# Substitutions in an antibody Fv against a Bacillales HTH cro/C1-type protein

The binder covered a mostly helical surface on an HTH cro/C1-type domain-containing protein from Bacillales, where positively charged arginine and lysine side chains lay beside a nonpolar patch of alanine, phenylalanine and leucine. All structures and binding effects described here were computed, and experiments would be needed to confirm them.

Target sequence: MENMQLAQRIRAFRKLKGFTQQELAEKSGVSLALLGAVERGNRRADEQMLTKIAQCLGISLAELKSDL

Starting Fv: VH: EVQLVESGGGLVQPGGSLRLSCAASGFTFDLFTMNWVRQAPGKGLEWVGEIKNEFLNYTTHYAESVKGRFTISRDDSKNSLYLQMNSLKTEDTAVYYCARQVSRYLVALGGDNGEDPWGQGTTVTVSS VL: DIVMTQTPLSLSVTPGQPASISCKSSQSVLDSDGDNLLNWVLQKPGQSPQRLIYEATYRLSGVPDRFSGSGSGTDFTLKISRVEAEDVGVYYCMQTLTPSTFGQGTKLEIK

Co-folded model of the target and the binder:
Amino acid sequence: MENMQLAQRIRAFRKLKGFTQQELAEKSGVSLALLGAVERGNRRADEQMLTKIAQCLGISLAELKSDL
Amino acid sequence: EVQLVESGGGLVQPGGSLRLSCAASGFTFDLFTMNWVRQAPGKGLEWVGEIKNEFLNYTTHYAESVKGRFTISRDDSKNSLYLQMNSLKTEDTAVYYCARQVSRYLVALGGDNGEDPWGQGTTVTVSS
Amino acid sequence: DIVMTQTPLSLSVTPGQPASISCKSSQSVLDSDGDNLLNWVLQKPGQSPQRLIYEATYRLSGVPDRFSGSGSGTDFTLKISRVEAEDVGVYYCMQTLTPSTFGQGTKLEIK
Repeated sequence: MENMQLAQRIRAFRKLKGFTQQELAEKSGVSLALLGAVERGNRRADEQMLTKIAQCLGISLAELKSDL
Repeated sequence: EVQLVESGGGLVQPGGSLRLSCAASGFTFDLFTMNWVRQAPGKGLEWVGEIKNEFLNYTTHYAESVKGRFTISRDDSKNSLYLQMNSLKTEDTAVYYCARQVSRYLVALGGDNGEDPWGQGTTVTVSS
Repeated sequence: DIVMTQTPLSLSVTPGQPASISCKSSQSVLDSDGDNLLNWVLQKPGQSPQRLIYEATYRLSGVPDRFSGSGSGTDFTLKISRVEAEDVGVYYCMQTLTPSTFGQGTKLEIK
């Protein structure tokens, strides 16, 4: 399952843009618990969640999902 | 090929100034925190300071031994890192290296495939 | 500043034998995401430094698998399973929570 590769990309872009998990969760409207689980690879992010995250990070959905 | 090339070293009197440069190539320079590291003759490695990327507002941090005298800057359009050294002391005599951040997460973005470039360094000698 | 303490400071090893270097930090080097920001750097005689291990356990490209890193938090170890002549040099641990700091170095020699 490619969950861990996407999880790593989400965390990588978050850290690159200087957000803590809490800051990204607050800005995107995604719960901190859910964002944490997704970044650890314990939960799959749906398309709506990925769209919210990408918008907050200032990148396209395609860029966030690249190579997946 | 990932490369870092330092330049600008030389001989300078105490109280003088020098500006070092580091030219980067082969990777997405603007994503990385960049560091200066130095090594005095016969001594170990010493971290000098860092500069964060644009998203972290180019925030800089310095070792206490150089704070207030040294300034790190970068020009992402030129893939270049700089170290402005003022009020130089004999204790600043060293080989100066630039180094980039290494992280699993930068590897995940395809910007770093496990390479760790260090240049040959540039020598600063502070002597009367 | 986080103080990094290496032991031993000097190590003399017969070729083919294992070597182990300890690095202890005065504070945890875990970042907010739970990653250990601990590196091992080798400087061979007359050469620039080269990173061997990052994030405590991950080898850089081209680093032989006889090098391994372990530990978490404040206690870290670099092991060389079979020392070769080319491994001589000074080994540093380095933490990269800002401000970054190096250990004093461990000189590895062949006896």

Residues are numbered sequentially along each chain. Binder residues carry H: for the heavy chain or L: for the light chain, and target residues have no prefix. Each mutant was made from, and compared with, the best design at that point, called the reference.

1. L:D33N replaced a CDR-L1 aspartate that formed salt bridges with Arg14 and Lys15, rested against Lys15 and lay near the like-charged Glu39. Predicted binding was far weaker than that of the reference. The mutant could not be placed reliably on the target. Since asparagine is similar in shape but neutral, the lost charge was the likely cause.

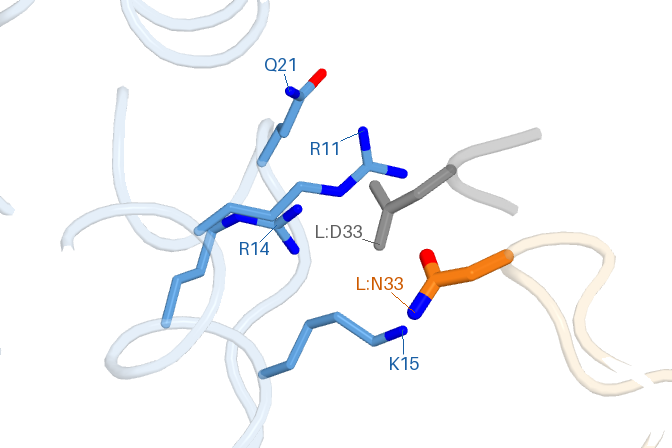
L:D33N is shown with target Arg11, Arg14, Lys15 and Gln21, with the old side chain gray, the new one orange and target residues blue. Each close-up shows one of several predicted models, with close polar atoms joined by dashes; the text counts only contacts that most of the models share.

2. H:N53V changed a CDR-H2 asparagine that only grazed Leu16. The computed verdict on binding was neutral, and the reference was retained. Valine made no lasting target contact, while H:Leu56 gained packing on Lys17. The asparagine had apparently contributed little.

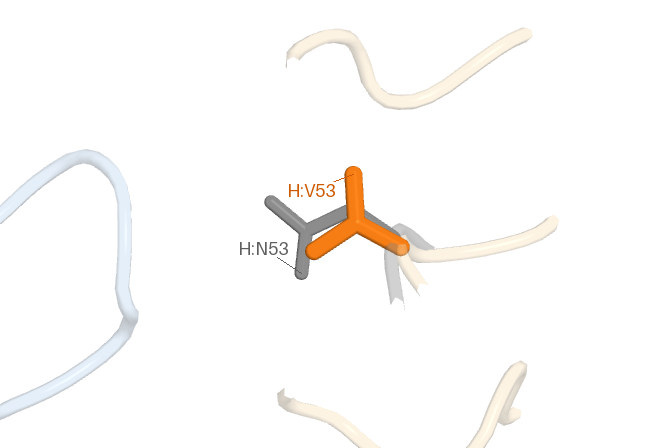
H:N53V is shown with the old binder laid onto the new pose and no target residue near enough to draw.

3. H:F55G removed a CDR-H2 aromatic ring that lay against Lys17. The complex was predicted to form about as readily as before, and the substitution was not adopted. Glycine had no persistent contact with the target, suggesting that the ring was dispensable in the starting design.

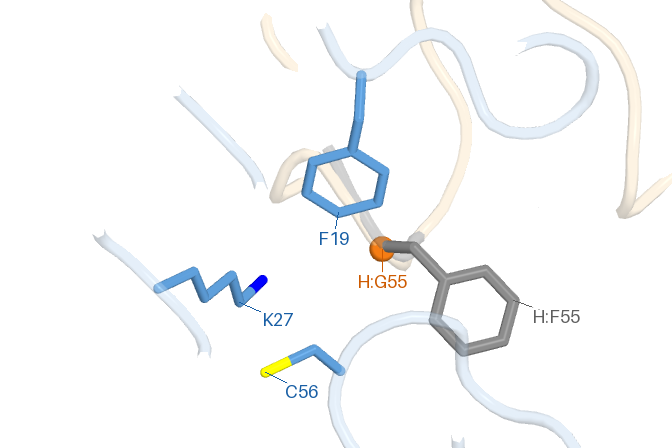
H:F55G is shown with target Phe19, Lys27 and Cys56, the old binder laid onto the new pose.

4. L:D33S put serine in place of the aspartate that paired with Arg14 and Lys15. Modelled binding was far worse than that of the reference, and no dependable bound arrangement emerged. As with asparagine, a neutral polar group seemed unable to stand in for a carboxylate beside these basic residues.

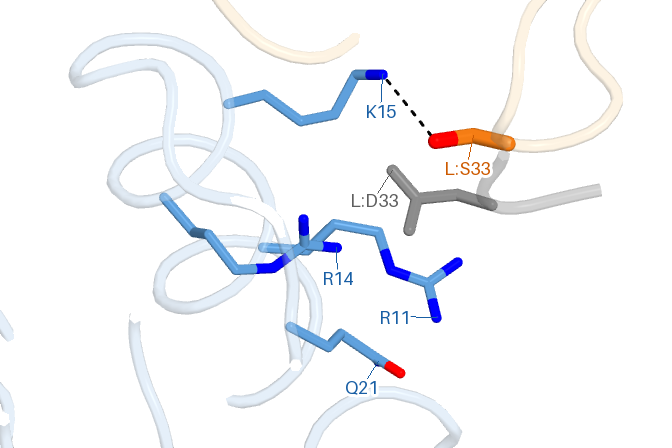
L:D33S is shown with target Arg11, Arg14, Lys15 and Gln21.

5. H:A108I enlarged a CDR-H3 alanine that had no stable target contact. The substitution was predicted to make the binder superior to the reference, and this mutant became the new reference. Isoleucine packed against Gln8, Arg9 and Ala12. Its branched hydrocarbon probably reached nonpolar parts of the helix surface that a methyl group could not cover.

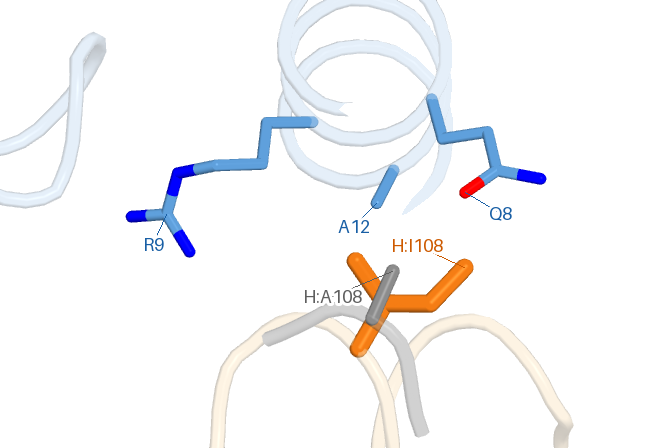
H:A108I is shown with target Gln8, Arg9 and Ala12.

6. H:L109E introduced a charge where a CDR-H3 leucine sat on Ala12, Phe13 and Leu16. With it in place, predicted binding fell sharply. Glutamate still touched Phe13 and Leu16, but the binder shifted and H:Ile108 lost Gln8 and Arg9. Pulling a carboxylate out of water onto a nonpolar patch was probably costly.

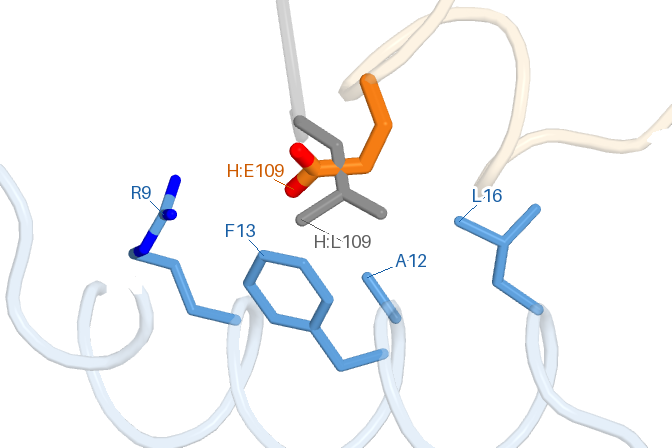
H:L109E is shown with target Arg9, Ala12, Phe13 and Leu16.

7. H:G111L added a side chain at a CDR-H3 glycine with no sustained target contact. Computed binding was much stronger, and the mutant, now H:A108I+H:G111L, became the reference. Leucine only brushed Leu16, and L:Asp33 lost its packing on Lys15 while keeping the salt bridge. These contacts did not explain so large a gain, though replacing a flexible glycine may have steadied the loop.

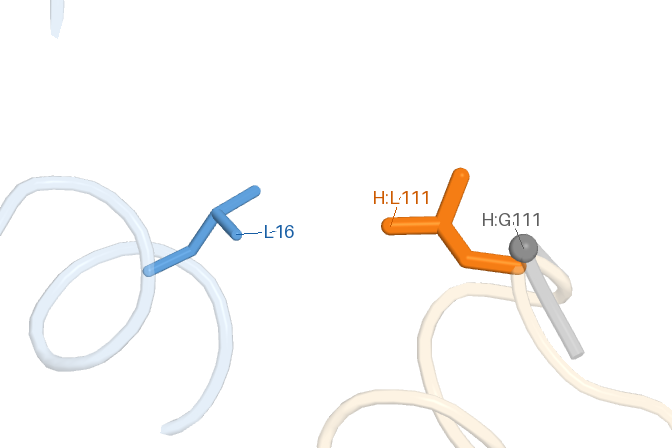
H:G111L is shown with target Leu16.

8. H:L56K altered a CDR-H2 leucine that rested on Gly18, in a target loop. The predicted effect on binding was neutral, so the reference stood. Lysine kept the Gly18 contact and hydrogen-bonded to the Lys15 backbone, while H:Asn53 bonded to the Leu16 backbone. The new bonds may simply have replaced bonds to water.

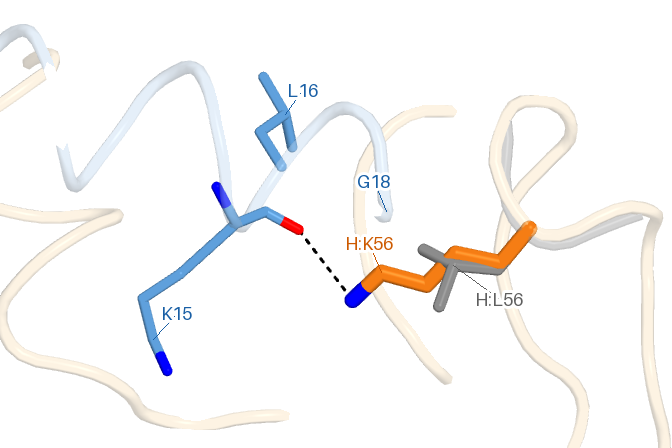
H:L56K is shown with target Lys15, Leu16 and Gly18.

9. H:F55Y added a hydroxyl to the ring that leaned on Lys17. The modelled complex formed about as readily as that of the reference, which was kept. Tyrosine also packed on Lys17, and its hydroxyl seemed to add nothing.

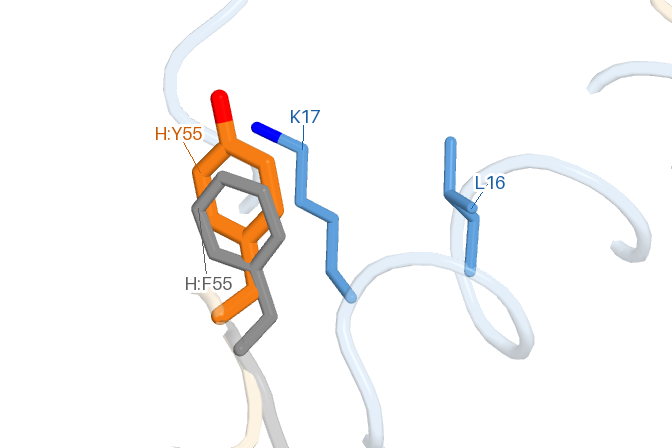
H:F55Y is shown with target Leu16 and Lys17.

10. H:I108A restored alanine where isoleucine lay against Gln8 and Arg9. Predicted binding was much worse than that of the reference. Alanine scarcely reached either residue, suggesting that the isoleucine packing still mattered with H:Leu111 present.

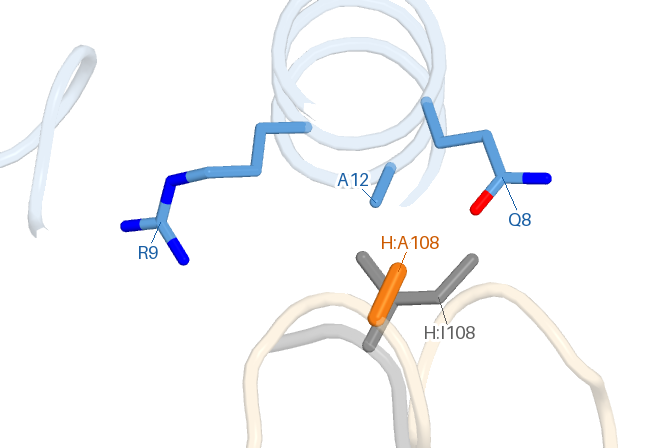
H:I108A is shown with target Gln8, Arg9 and Ala12.

11. H:I108Q exchanged the same isoleucine, on Gln8 and Arg9, for a polar residue. In computed binding, the mutant was far inferior to the reference. Glutamine hydrogen-bonded to the Gln8 backbone, and Lys15 gained packing from L:Asp33 and a salt bridge from L:Asp35, but H:Leu109 lost Leu16. The added contacts apparently could not make up for the lost nonpolar packing.

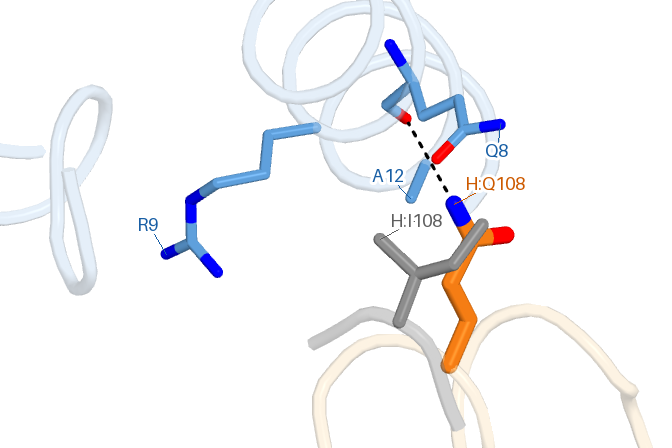
H:I108Q is shown with target Gln8, Arg9 and Ala12.

12. H:G110P placed proline at a CDR-H3 glycine that had no regular contact with the target. Predicted binding dropped steeply. Proline likewise stayed clear of the target, and H:Ile108 lost Gln8 and Arg9. Meanwhile, H:Asn53 bonded to the Leu16 backbone, and Lys15 gained packing from L:Asp33 and a salt bridge from L:Asp35. Proline's restricted backbone probably reshaped the loop and displaced the isoleucine.

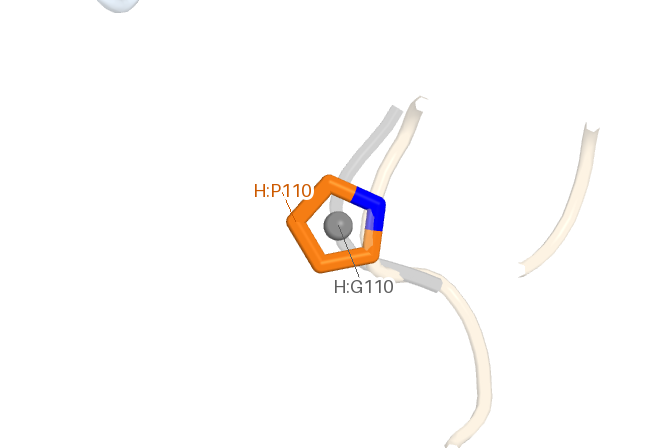
H:G110P is shown with no target residue near enough to draw.

13. H:F55Q swapped the ring on Lys17 for an amide side chain. Modelled binding was far weaker than that of the reference. Glutamine hardly met Lys17, and L:Asp33 regained packing on Lys15. Loss of the ring was not a sufficient explanation, because glycine had been tolerated here, albeit in an earlier reference. The contacts left the cause unresolved.

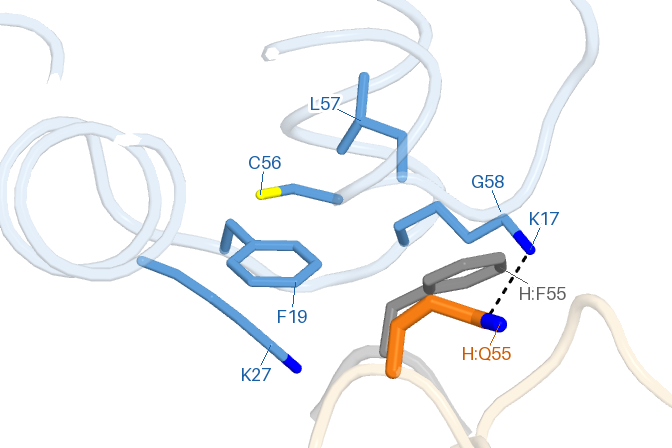
H:F55Q is shown with target residues including Lys17, Phe19 and Lys27, the old binder laid onto the new pose.

14. H:L109Q put a neutral polar residue in place of the leucine covering Ala12, Phe13 and Leu16. The computed verdict on binding was strongly unfavorable. Glutamine left that patch to hydrogen-bond and pack with Arg9, which H:Ile108 no longer contacted. The amide presumably preferred a polar partner, leaving the nonpolar surface poorly covered.

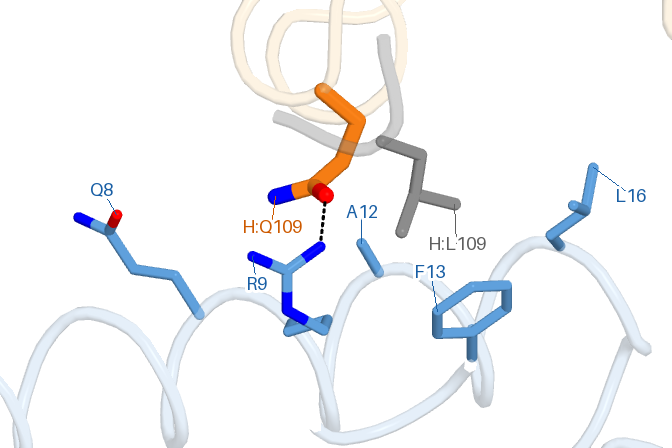
H:L109Q is shown with target Gln8, Arg9, Ala12, Phe13 and Leu16.

15. L:D31W replaced a CDR-L1 aspartate that formed a salt bridge with Lys15. The complex was predicted to form much less readily. Tryptophan made only glancing contact with Lys15, and L:Asp33 no longer lay close to Glu39. Losing the salt bridge, perhaps together with the added bulk, likely outweighed any relief of repulsion.

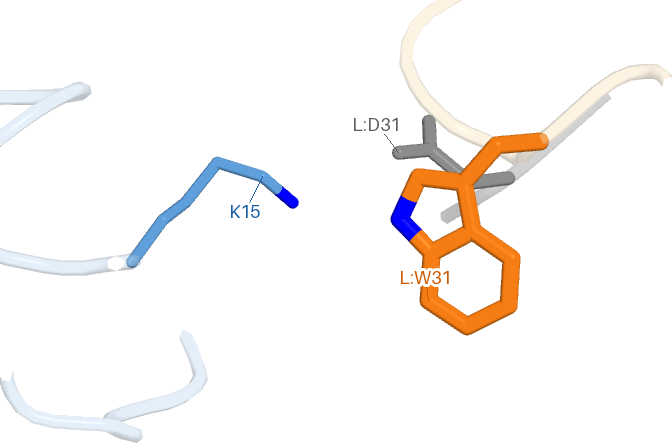
L:D31W is shown with target Lys15.

16. H:L109M substituted an unbranched nonpolar side chain for the leucine on Ala12, Phe13 and Leu16. Expected binding was far worse than that of the reference. Methionine touched the same residues, but H:Ile108 lost Arg9. This small change explained the result only partly, and methionine's greater flexibility may have loosened the fit.

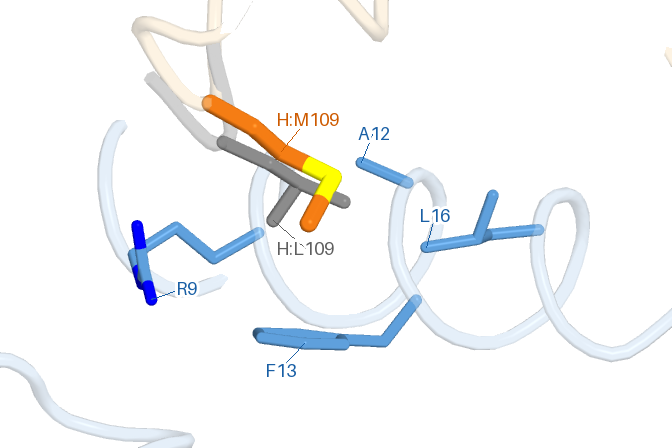
H:L109M is shown with target Arg9, Ala12, Phe13 and Leu16.

17. H:L109F set an aromatic ring where leucine met Ala12, Phe13 and Leu16. The prediction made this binder far inferior to the reference. Phenylalanine kept those partners, but the binder moved. H:Asn53 bonded to the Lys17 backbone, and H:Phe55 gained packing on Phe19 and a backbone hydrogen bond to Lys27, while H:Tyr105 lost Arg11 and H:Ile108 lost Gln8 and Arg9. The ring was probably too bulky to let its neighbors stay seated.

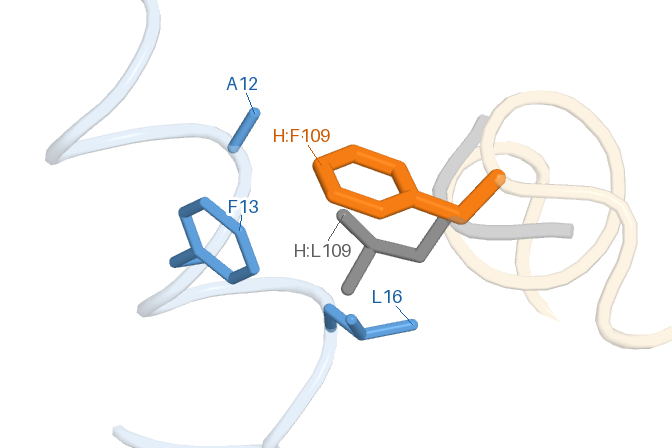
H:L109F is shown with target Ala12, Phe13 and Leu16, the old binder laid onto the new pose.

18. H:Y105M replaced a CDR-H3 tyrosine that lay across Arg11, Ala12 and Lys15. With methionine in place, predicted binding fell. It packed on Ala12, Lys15 and Leu16, while H:Leu109 traded Leu16 for Arg9 and L:Asp35 gained a salt bridge with Lys15. The flat ring probably suited the long arginine and lysine side chains better.

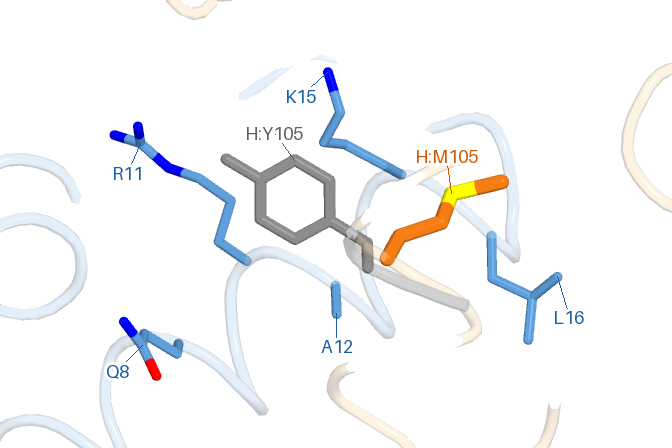
H:Y105M is shown with target Gln8, Arg11, Ala12, Lys15 and Leu16.

The best design overall was mutant 7, H:A108I+H:G111L. It was predicted to bind far better than the starting Fv, and its interface was modelled with moderate confidence.

Final Fv: VH: EVQLVESGGGLVQPGGSLRLSCAASGFTFDLFTMNWVRQAPGKGLEWVGEIKNEFLNYTTHYAESVKGRFTISRDDSKNSLYLQMNSLKTEDTAVYYCARQVSRYLVILGLDNGEDPWGQGTTVTVSS VL: DIVMTQTPLSLSVTPGQPASISCKSSQSVLDSDGDNLLNWVLQKPGQSPQRLIYEATYRLSGVPDRFSGSGSGTDFTLKISRVEAEDVGVYYCMQTLTPSTFGQGTKLEIK

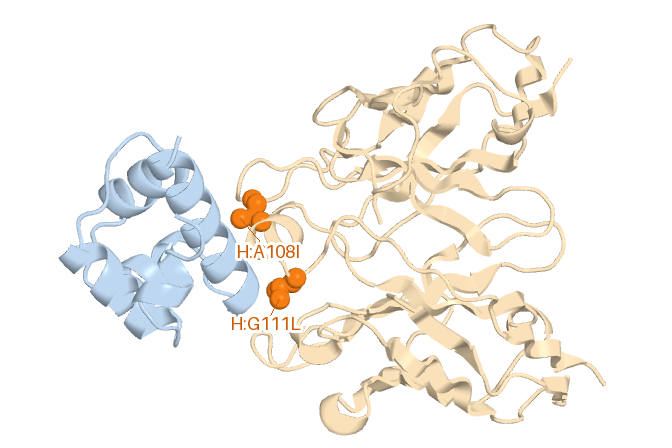
The whole final complex is shown with the target pale blue, the binder pale orange and the side chains from H:A108I+H:G111L as orange spheres.

Against this target, the predictions favored acidic CDR-L1 residues facing the basic side chains and a closely fitted nonpolar CDR-H3 on the helix. L:Asp31 and L:Asp33 paired with Lys15, the latter also with Arg14. In CDR-H3, the preferred residues were aromatic H:Tyr105 across Arg11, Ala12 and Lys15, branched H:Ile108 on Gln8 and Arg9, and H:Leu109 on Ala12, Phe13 and Leu16, where even methionine and phenylalanine fared poorly. H:Gly110 and H:Leu111 were favored despite little direct contact, possibly through loop shape. CDR-H2 was more tolerant, apart from H:F55Q. The predictions argued against removing either CDR-L1 charge, putting proline in place of H:Gly110, shrinking H:Ile108, or trading nonpolar CDR-H3 packing for charges or hydrogen bonds.